# Nanobody substitutions at a helical site on a bacterial WYL domain-containing protein

This site on a bacterial WYL domain-containing protein mixes nonpolar side chains with lysines and a glutamate on a mostly helical surface. A binder must cover the hydrophobic groups without burying charges that lack a partner.

Target sequence: MLKKVKDAALSKGAKVAINAYIKEYGKMLKLNLDSEKKSITMEVLLEGEKEPLAVHVERYELTKENGKHFLKIYGIHTSRAWINTVAASYLEGKSFEIPEEYAKMLKVIV

Starting nanobody (VHH): QVQLVESGGGLVQPGGSLRLSCAASGFTLRSKFTSWVRQAPGEGFEWVSSIFNYGIVVDGDSAKGRFTTSRDDAKNTLYLQMSNLQPEDTGVYYCATIRKNDDTLEVESWGQGTQVTVSS

A model of the two together, with the target as the first chain:
């Protein structure tokens, strides 16, 4: 029961953080996070496309720098192989800032 | 003294709607991590939804698309608006406060629950 609460809260925080970064390129439709495996699955509707792109993140990290909270993601794989090289390079090593109200939500669960 | 009292349950037909309430006393709901949890007959507890001290709502699988969680800070009351109810939604619905204890989450306080029965 309570793991599902943790995963859902983390998913909401991660979705907000990542979507703020990718909003010029597409729209995050869905994000599910597994806090035990430290993995993420996403569906992203790229601008101009009709079918969602499936994205899998092998590992995420939560970090804190200068009083701000960040999500980092690693091991990005998508349902379209040609996109893997481009999208993964663009997003790999990127720090996604978690907005303050969502960071405060996450403090009560992590 | 801390108290949570659920109400608004009852018997409804499939497709029906109910609004559950959880009145809190002895503390301020706004300051707490609060959840709706349900238990079907002969089953374990299922998480329905949570609302955080800053008003952010996170829904469980059973709530998505059908249930809406809200909080009225002036009345110190948590609500669960349920729609399109089905027989599998039958059970006792509780509100609970959740706290973090080291690396784990635990229920701090429970209400007595309110019965929801969906039957034709």
């Amino acid at each position: 029961m309570l793991k599902k609460v943790k995963d859902a809260a983390l998913s909401k925080g991660a979705k907000v953080a990542i979507n703020a970064y990718i909003k010029e390129y597409g729209k995050m439709l869905k994000l599910n996070l597994d806090s035990e495996k430290k993995s993420i699955t996403m569906e992203v509707l790229l601008e101009g496309e009709k079918e969602p792109l499936a994205v899998h993140v092998e590992r995420y990290e939560l970090t804190k720098e200068n009083g701000k909270h960040f999500l980092k993601i690693y091991g990005i794989h998508t349902s379209r192989a040609w996109i893997n090289t481009v999208a993964a390079s663009y997003l790999e090593g990127k720090s996604f800032e978690i907005p303050e109200e969502y960071a405060k939500m996450l403090k009560v669960i992590v | 003294q801390v108290q949570l009292v659920e109400s608004g349950g009852g018997l409804v037909q499939p497709g029906g709607s109910l609004r559950l309430s959880c009145a809190a006393s002895g503390f301020t709901l706004r300051s707490k991590f609060t959840s709706w949890v349900r238990q079907a007959p002969g089953e374990g507890f299922e998480w329905v939804s949570s609302i955080f001290n800053y008003g952010i709502v996170v829904d469980g699988d059973s709530a998505k698309g059908r249930f809406t969680t809200s909080r009225d800070d002036a009345k110190n009351t948590l609500y669960l608006q349920m729609s399109n109810l089905q027989p599998e939604d039958t059970g006792v619905y509780y509100c609970a406060t959740i706290r973090k204890n080291d690396d784990t989450l635990e229920v701090e306080s429970w209400g007595q629950g309110t019965q929801v029965t969906v039957s034709s």

Structures and outcomes alike are computed, so every statement about binding reflects a predicted interface rather than a measurement. Numbering runs sequentially along each chain, not by an antibody scheme. Substitutions are always in the nanobody, and each mutant is compared with the template, the best design up to that point.

## Y54W and I56Y

This CDR2 pair is expected to reduce affinity. W54 keeps the contact with target K104 and adds M105 and V108, while Y56 retains target K12, Y102 and M105 but loses E101. Nanobody F33 gains target V108, but W47, F52 and K100 lose target M1, A9 and V108, respectively. The larger rings may disturb neighbouring packing.

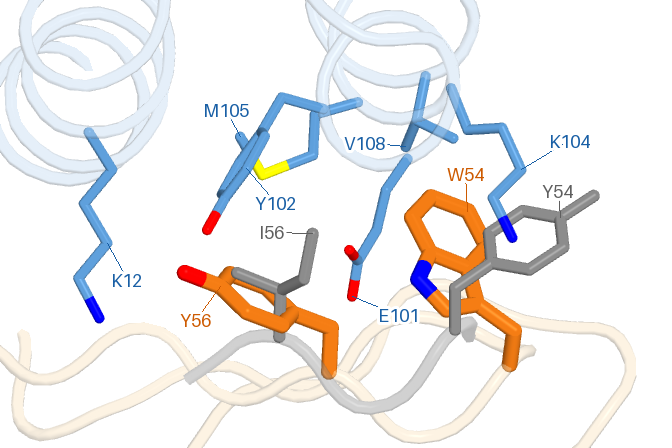
I56Y and Y54W beside target K12, E101, Y102, K104, M105 and V108, with old side chains gray, new ones orange and target residues blue. In every panel, a dashed line is a polar contact in that particular model; only those that persist from model to model count as bonds in the text.

## I98M and L105D

A large drop in affinity is predicted for these CDR3 substitutions, and the mutant cannot be placed reliably. In the template, both residues touch target L2, and L105 also meets I109. Aspartate would put a charge against this nonpolar patch, although its effect is not separated from methionine's.

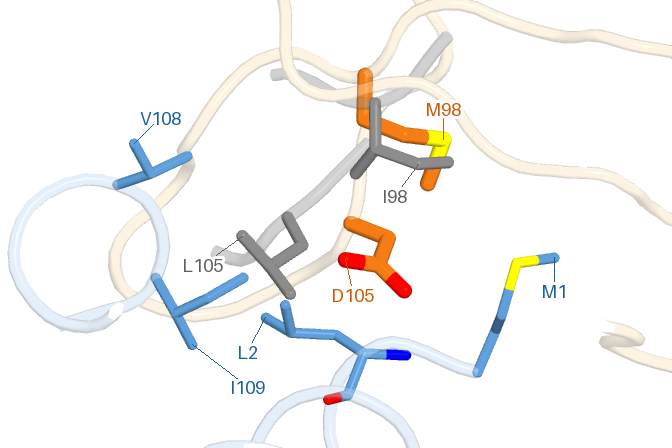
L105D and I98M near target M1, L2, V108 and I109.

## F33Y and V57D

Together these are expected to reduce affinity sharply, leaving the binding mode uncertain. F33 in CDR1 lies against target V5 and I109, where an added hydroxyl may lack a partner. V57 in CDR2 hydrogen-bonds to target K12 through the backbone, so that contact does not explain a side-chain preference.

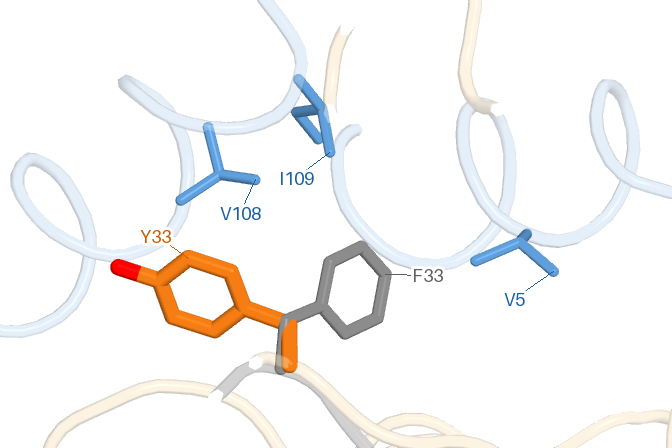
F33Y with target V5, V108 and I109.

## I56Y and K100L

Predicted affinity falls steeply, and no dependable complex emerges. Template I56 sits among target K12, E101, Y102 and M105. K100 in CDR3 contacts target V108, I109 and V110 and hydrogen-bonds to the V110 backbone. Leucine has no side-chain donor, which may add to any crowding by tyrosine.

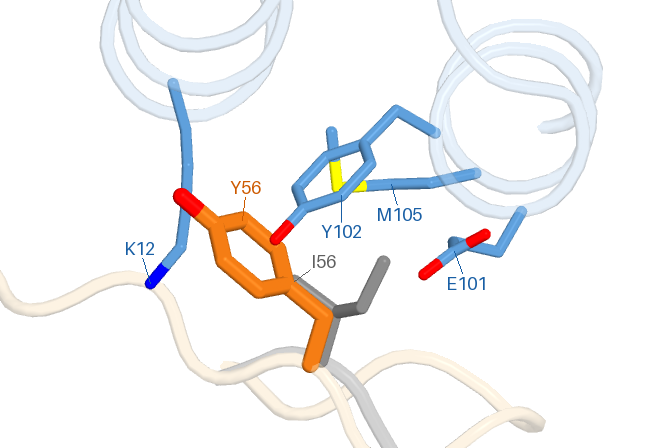
I56Y, laid over the template's pose, with target K12, E101, Y102 and M105.

## I98L and K100T

This mutant is also expected to bind much more weakly, with an unresolved orientation. Leucine shifts the branching of the side chain that touches target L2. Threonine is probably too short to reproduce the reach of K100 to target V110.

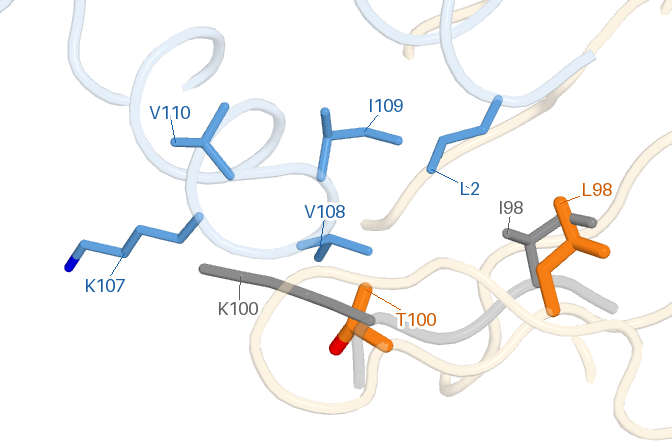
K100T and I98L near target L2, K107, V108, I109 and V110.

## Y54D and K100I

The prediction is a severe loss of affinity, without a credible bound arrangement. Aspartate replaces the ring that rests against target K104, and isoleucine removes the amine near target V110. Each uncharged replacement of K100 so far accompanies a large loss, though always with a second substitution.

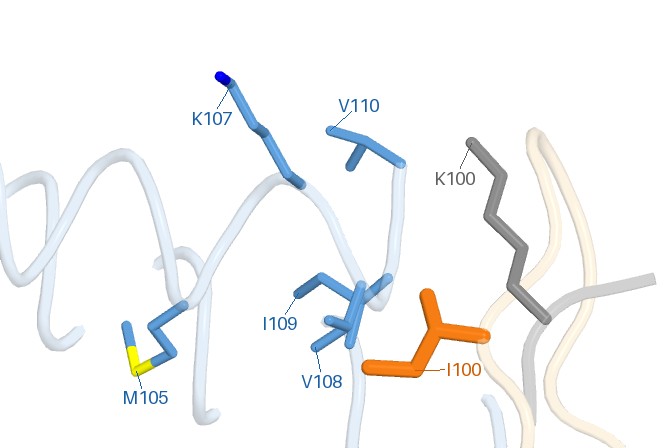
K100I, superimposed on the template's pose, with target M105, K107, V108, I109 and V110.

## F52D and I56W

These CDR2 changes are expected to reduce affinity greatly, and the mutant's position is undetermined. Template F52 covers target A9, M105, V108 and I109, a poor environment for a carboxylate. Tryptophan may also be too bulky for the space I56 occupies beside target Y102.

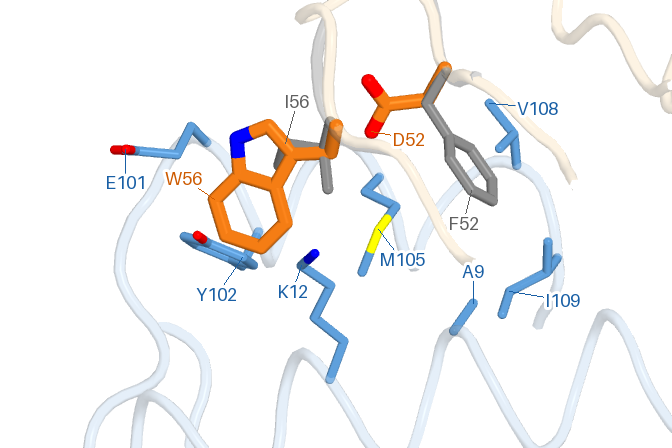
I56W and F52D, overlaid on the template's pose, with target A9, K12, E101, Y102, M105, V108 and I109.

## F33L and F52L

Replacing both rings with leucine is expected to reduce affinity. L33 keeps target I109 and trades V5 for V108. L52 keeps target M105 and I109 but loses A9 and V108, while nanobody V58 gains target K12. Thinner coverage of the hydrophobic patch is a plausible cause.

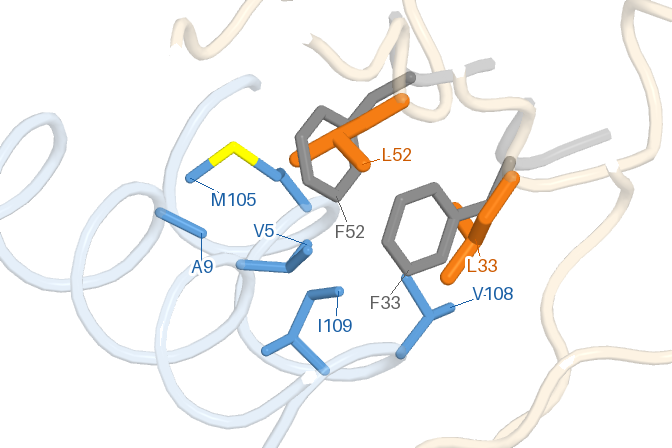
F52L and F33L against target V5, A9, M105, V108 and I109.

## S50L and L105I

Much lower affinity is predicted, with no trustworthy placement. S50 in CDR2 only grazes target V5, and there may be no room for leucine. Isoleucine moves the branch point of L105, possibly spoiling its fit against target L2 and I109.

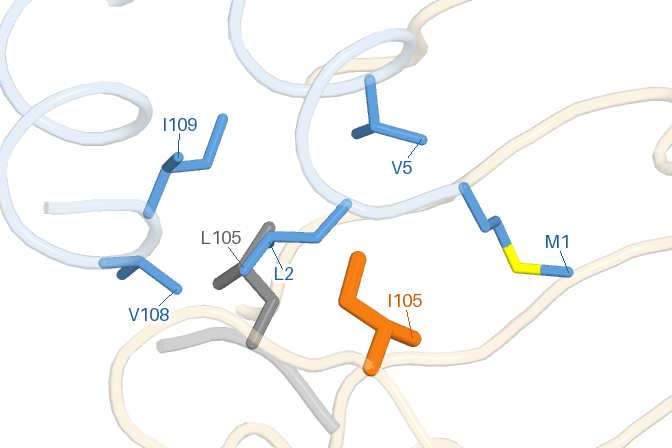
L105I near target M1, L2, V5, V108 and I109.

## Y54L and I56F

This pair is expected to reduce affinity substantially, and its binding geometry is uncertain. Leucine replaces the ring beside target K104, while phenylalanine enlarges the residue beside target Y102 and M105. Every aromatic tried at nanobody position 56 accompanies a predicted loss, suggesting limited space.

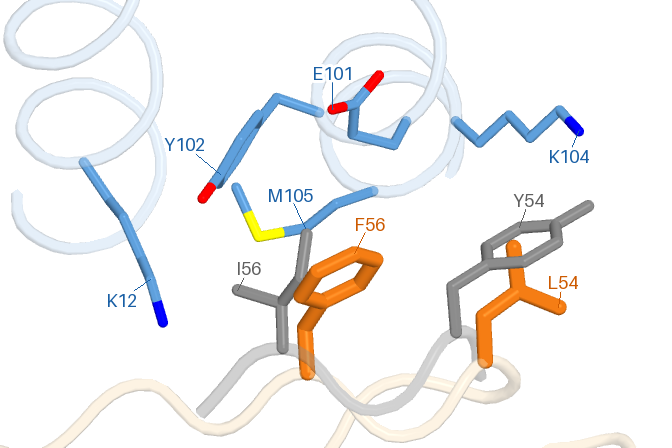
I56F and Y54L with target K12, E101, Y102, K104 and M105.

## N53P and Y54V

These adjacent CDR2 substitutions are expected to enhance affinity greatly, and the mutant becomes the template. N53 has no persistent target contact, whereas P53 brushes target V108. V54 meets target E101 and M105 in place of K104. Nanobody F33 gains target V108 as K100 loses it. Proline may stiffen the loop and help seat the compact valine, but neither is tested alone.

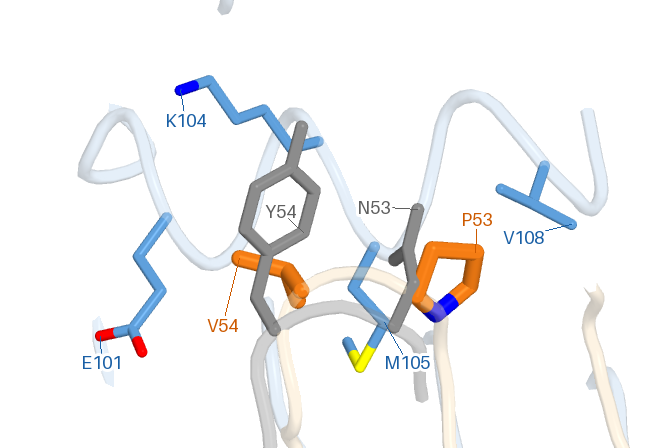
Y54V and N53P beside target E101, K104, M105 and V108.

## L29I and F33L

Enhanced affinity is predicted for this CDR1 pair, which is carried into the template. Position 29 has no lasting target contact before or after. L33 keeps target V108 but gives up V5 and I109. In CDR3, L105 gains target V5 and K6, and D103 forms a backbone hydrogen bond with K6. The smaller residue may let CDR3 settle closer. F33L earlier accompanied a predicted loss alongside F52L, so its context probably matters.

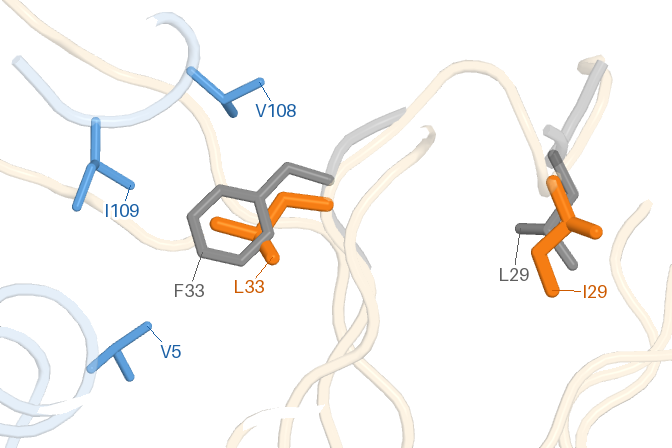
F33L and L29I, shown with target V5, V108 and I109.

## V54K and L105W

Affinity is expected to fall sharply, and the complex is no longer modelled with certainty. Lysine brings a long, charged chain where V54 meets target E101 and M105, and any attraction to E101 appears insufficient. Tryptophan may overfill the space L105 occupies among target L2, V5, K6 and I109.

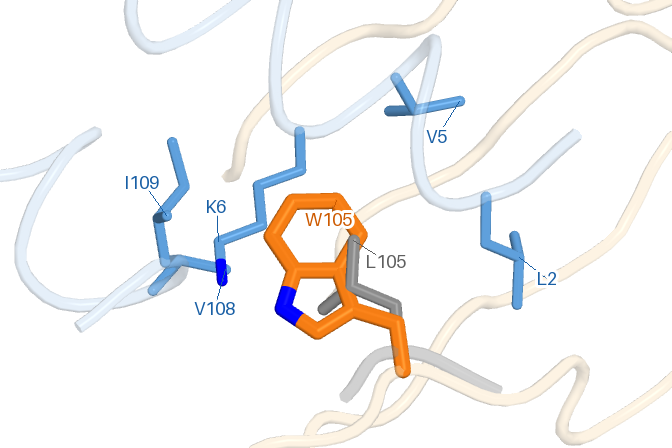
L105W among target L2, V5, K6, V108 and I109.

## D59F and K100R

This mutant is expected to leave affinity essentially unchanged and is not carried forward. Position 59 in CDR2 makes no sustained target contact with either side chain. R100 preserves the contacts with target I109 and V110 and the hydrogen bond to the V110 backbone, suggesting that either long, basic residue suits this position.

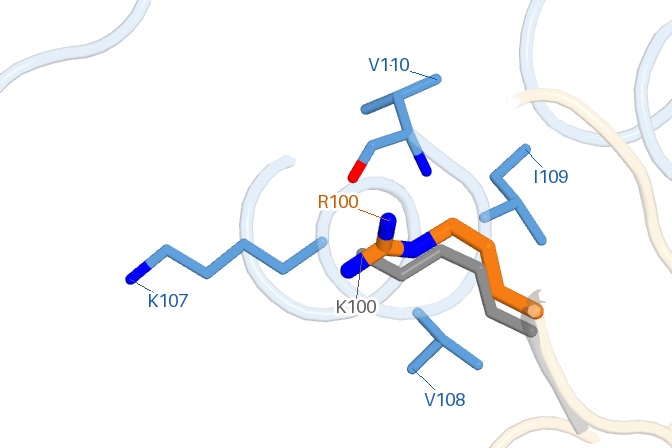
K100R near target K107, V108, I109 and V110.

## S31E and V57T

Predicted affinity hardly moves, so the template is retained. Neither serine nor glutamate at CDR1 position 31 engages the target consistently. T57 keeps the backbone hydrogen bond to target K12, as is reasonable for a side chain shaped like valine.

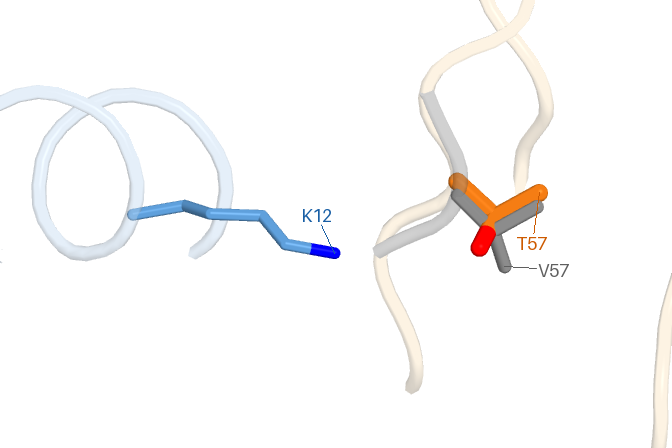
V57T beside target K12.

## L33I and L105F

These substitutions are expected to reduce affinity considerably, and neither is kept. I33 still touches target V108, but nanobody P53 loses that contact. F105 retains target L2 and I109 while losing V5 and K6, suggesting that a flat ring fits less well than leucine.

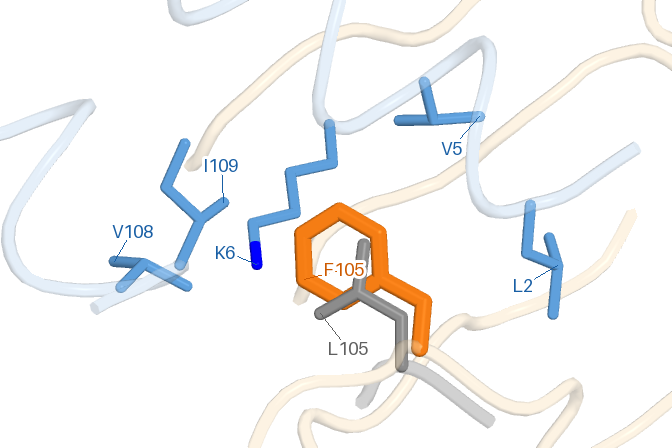
L105F with target L2, V5, K6, V108 and I109.

## What the site asks of a binder

The best design combines L29I, F33L, N53P and Y54V. Its interface is modelled with confidence, and its predicted affinity is far above that of the starting nanobody.

Final sequence: QVQLVESGGGLVQPGGSLRLSCAASGFTIRSKLTSWVRQAPGEGFEWVSSIFPVGIVVDGDSAKGRFTTSRDDAKNTLYLQMSNLQPEDTGVYYCATIRKNDDTLEVESWGQGTQVTVSS

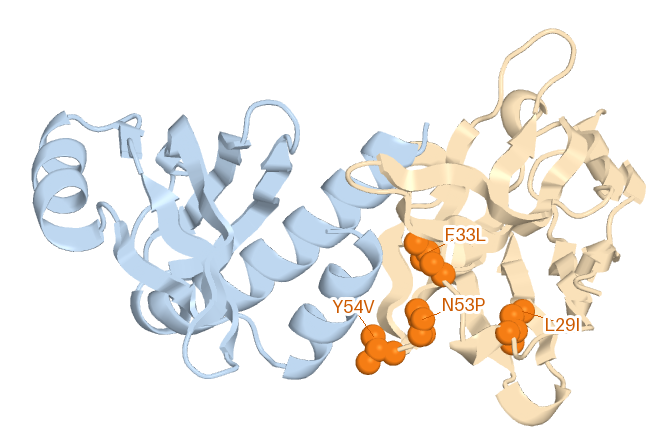
The final complex, with the target pale blue, the nanobody pale orange and side chains that differ from the start as orange spheres.

The predictions favor a closely fitted, mostly nonpolar surface. In CDR2, they favor aromatic F52 over target A9, M105, V108 and I109, with compact P53, V54 and I56 beside it. Nanobody V58 covers target A8 and A9, and L33 meets target V108. Framework V37 and W47, whose replacement is untested, cover target M1 and K4, V5 and A8, respectively.

In CDR3, the preference is for I98 against target L2, leucine at 105 among target L2, V5, K6 and I109, and lysine or arginine at 100 to reach the target V110 backbone. Backbone hydrogen bonds from nanobody positions 57 and 103 to target K12 and K6 complete the interface.

The predictions disfavor aromatics at nanobody positions 56 and 105, charges at 52, 54 and 105, and short, uncharged residues at 100. Because every mutant carries paired substitutions, these preferences for individual positions remain inferences.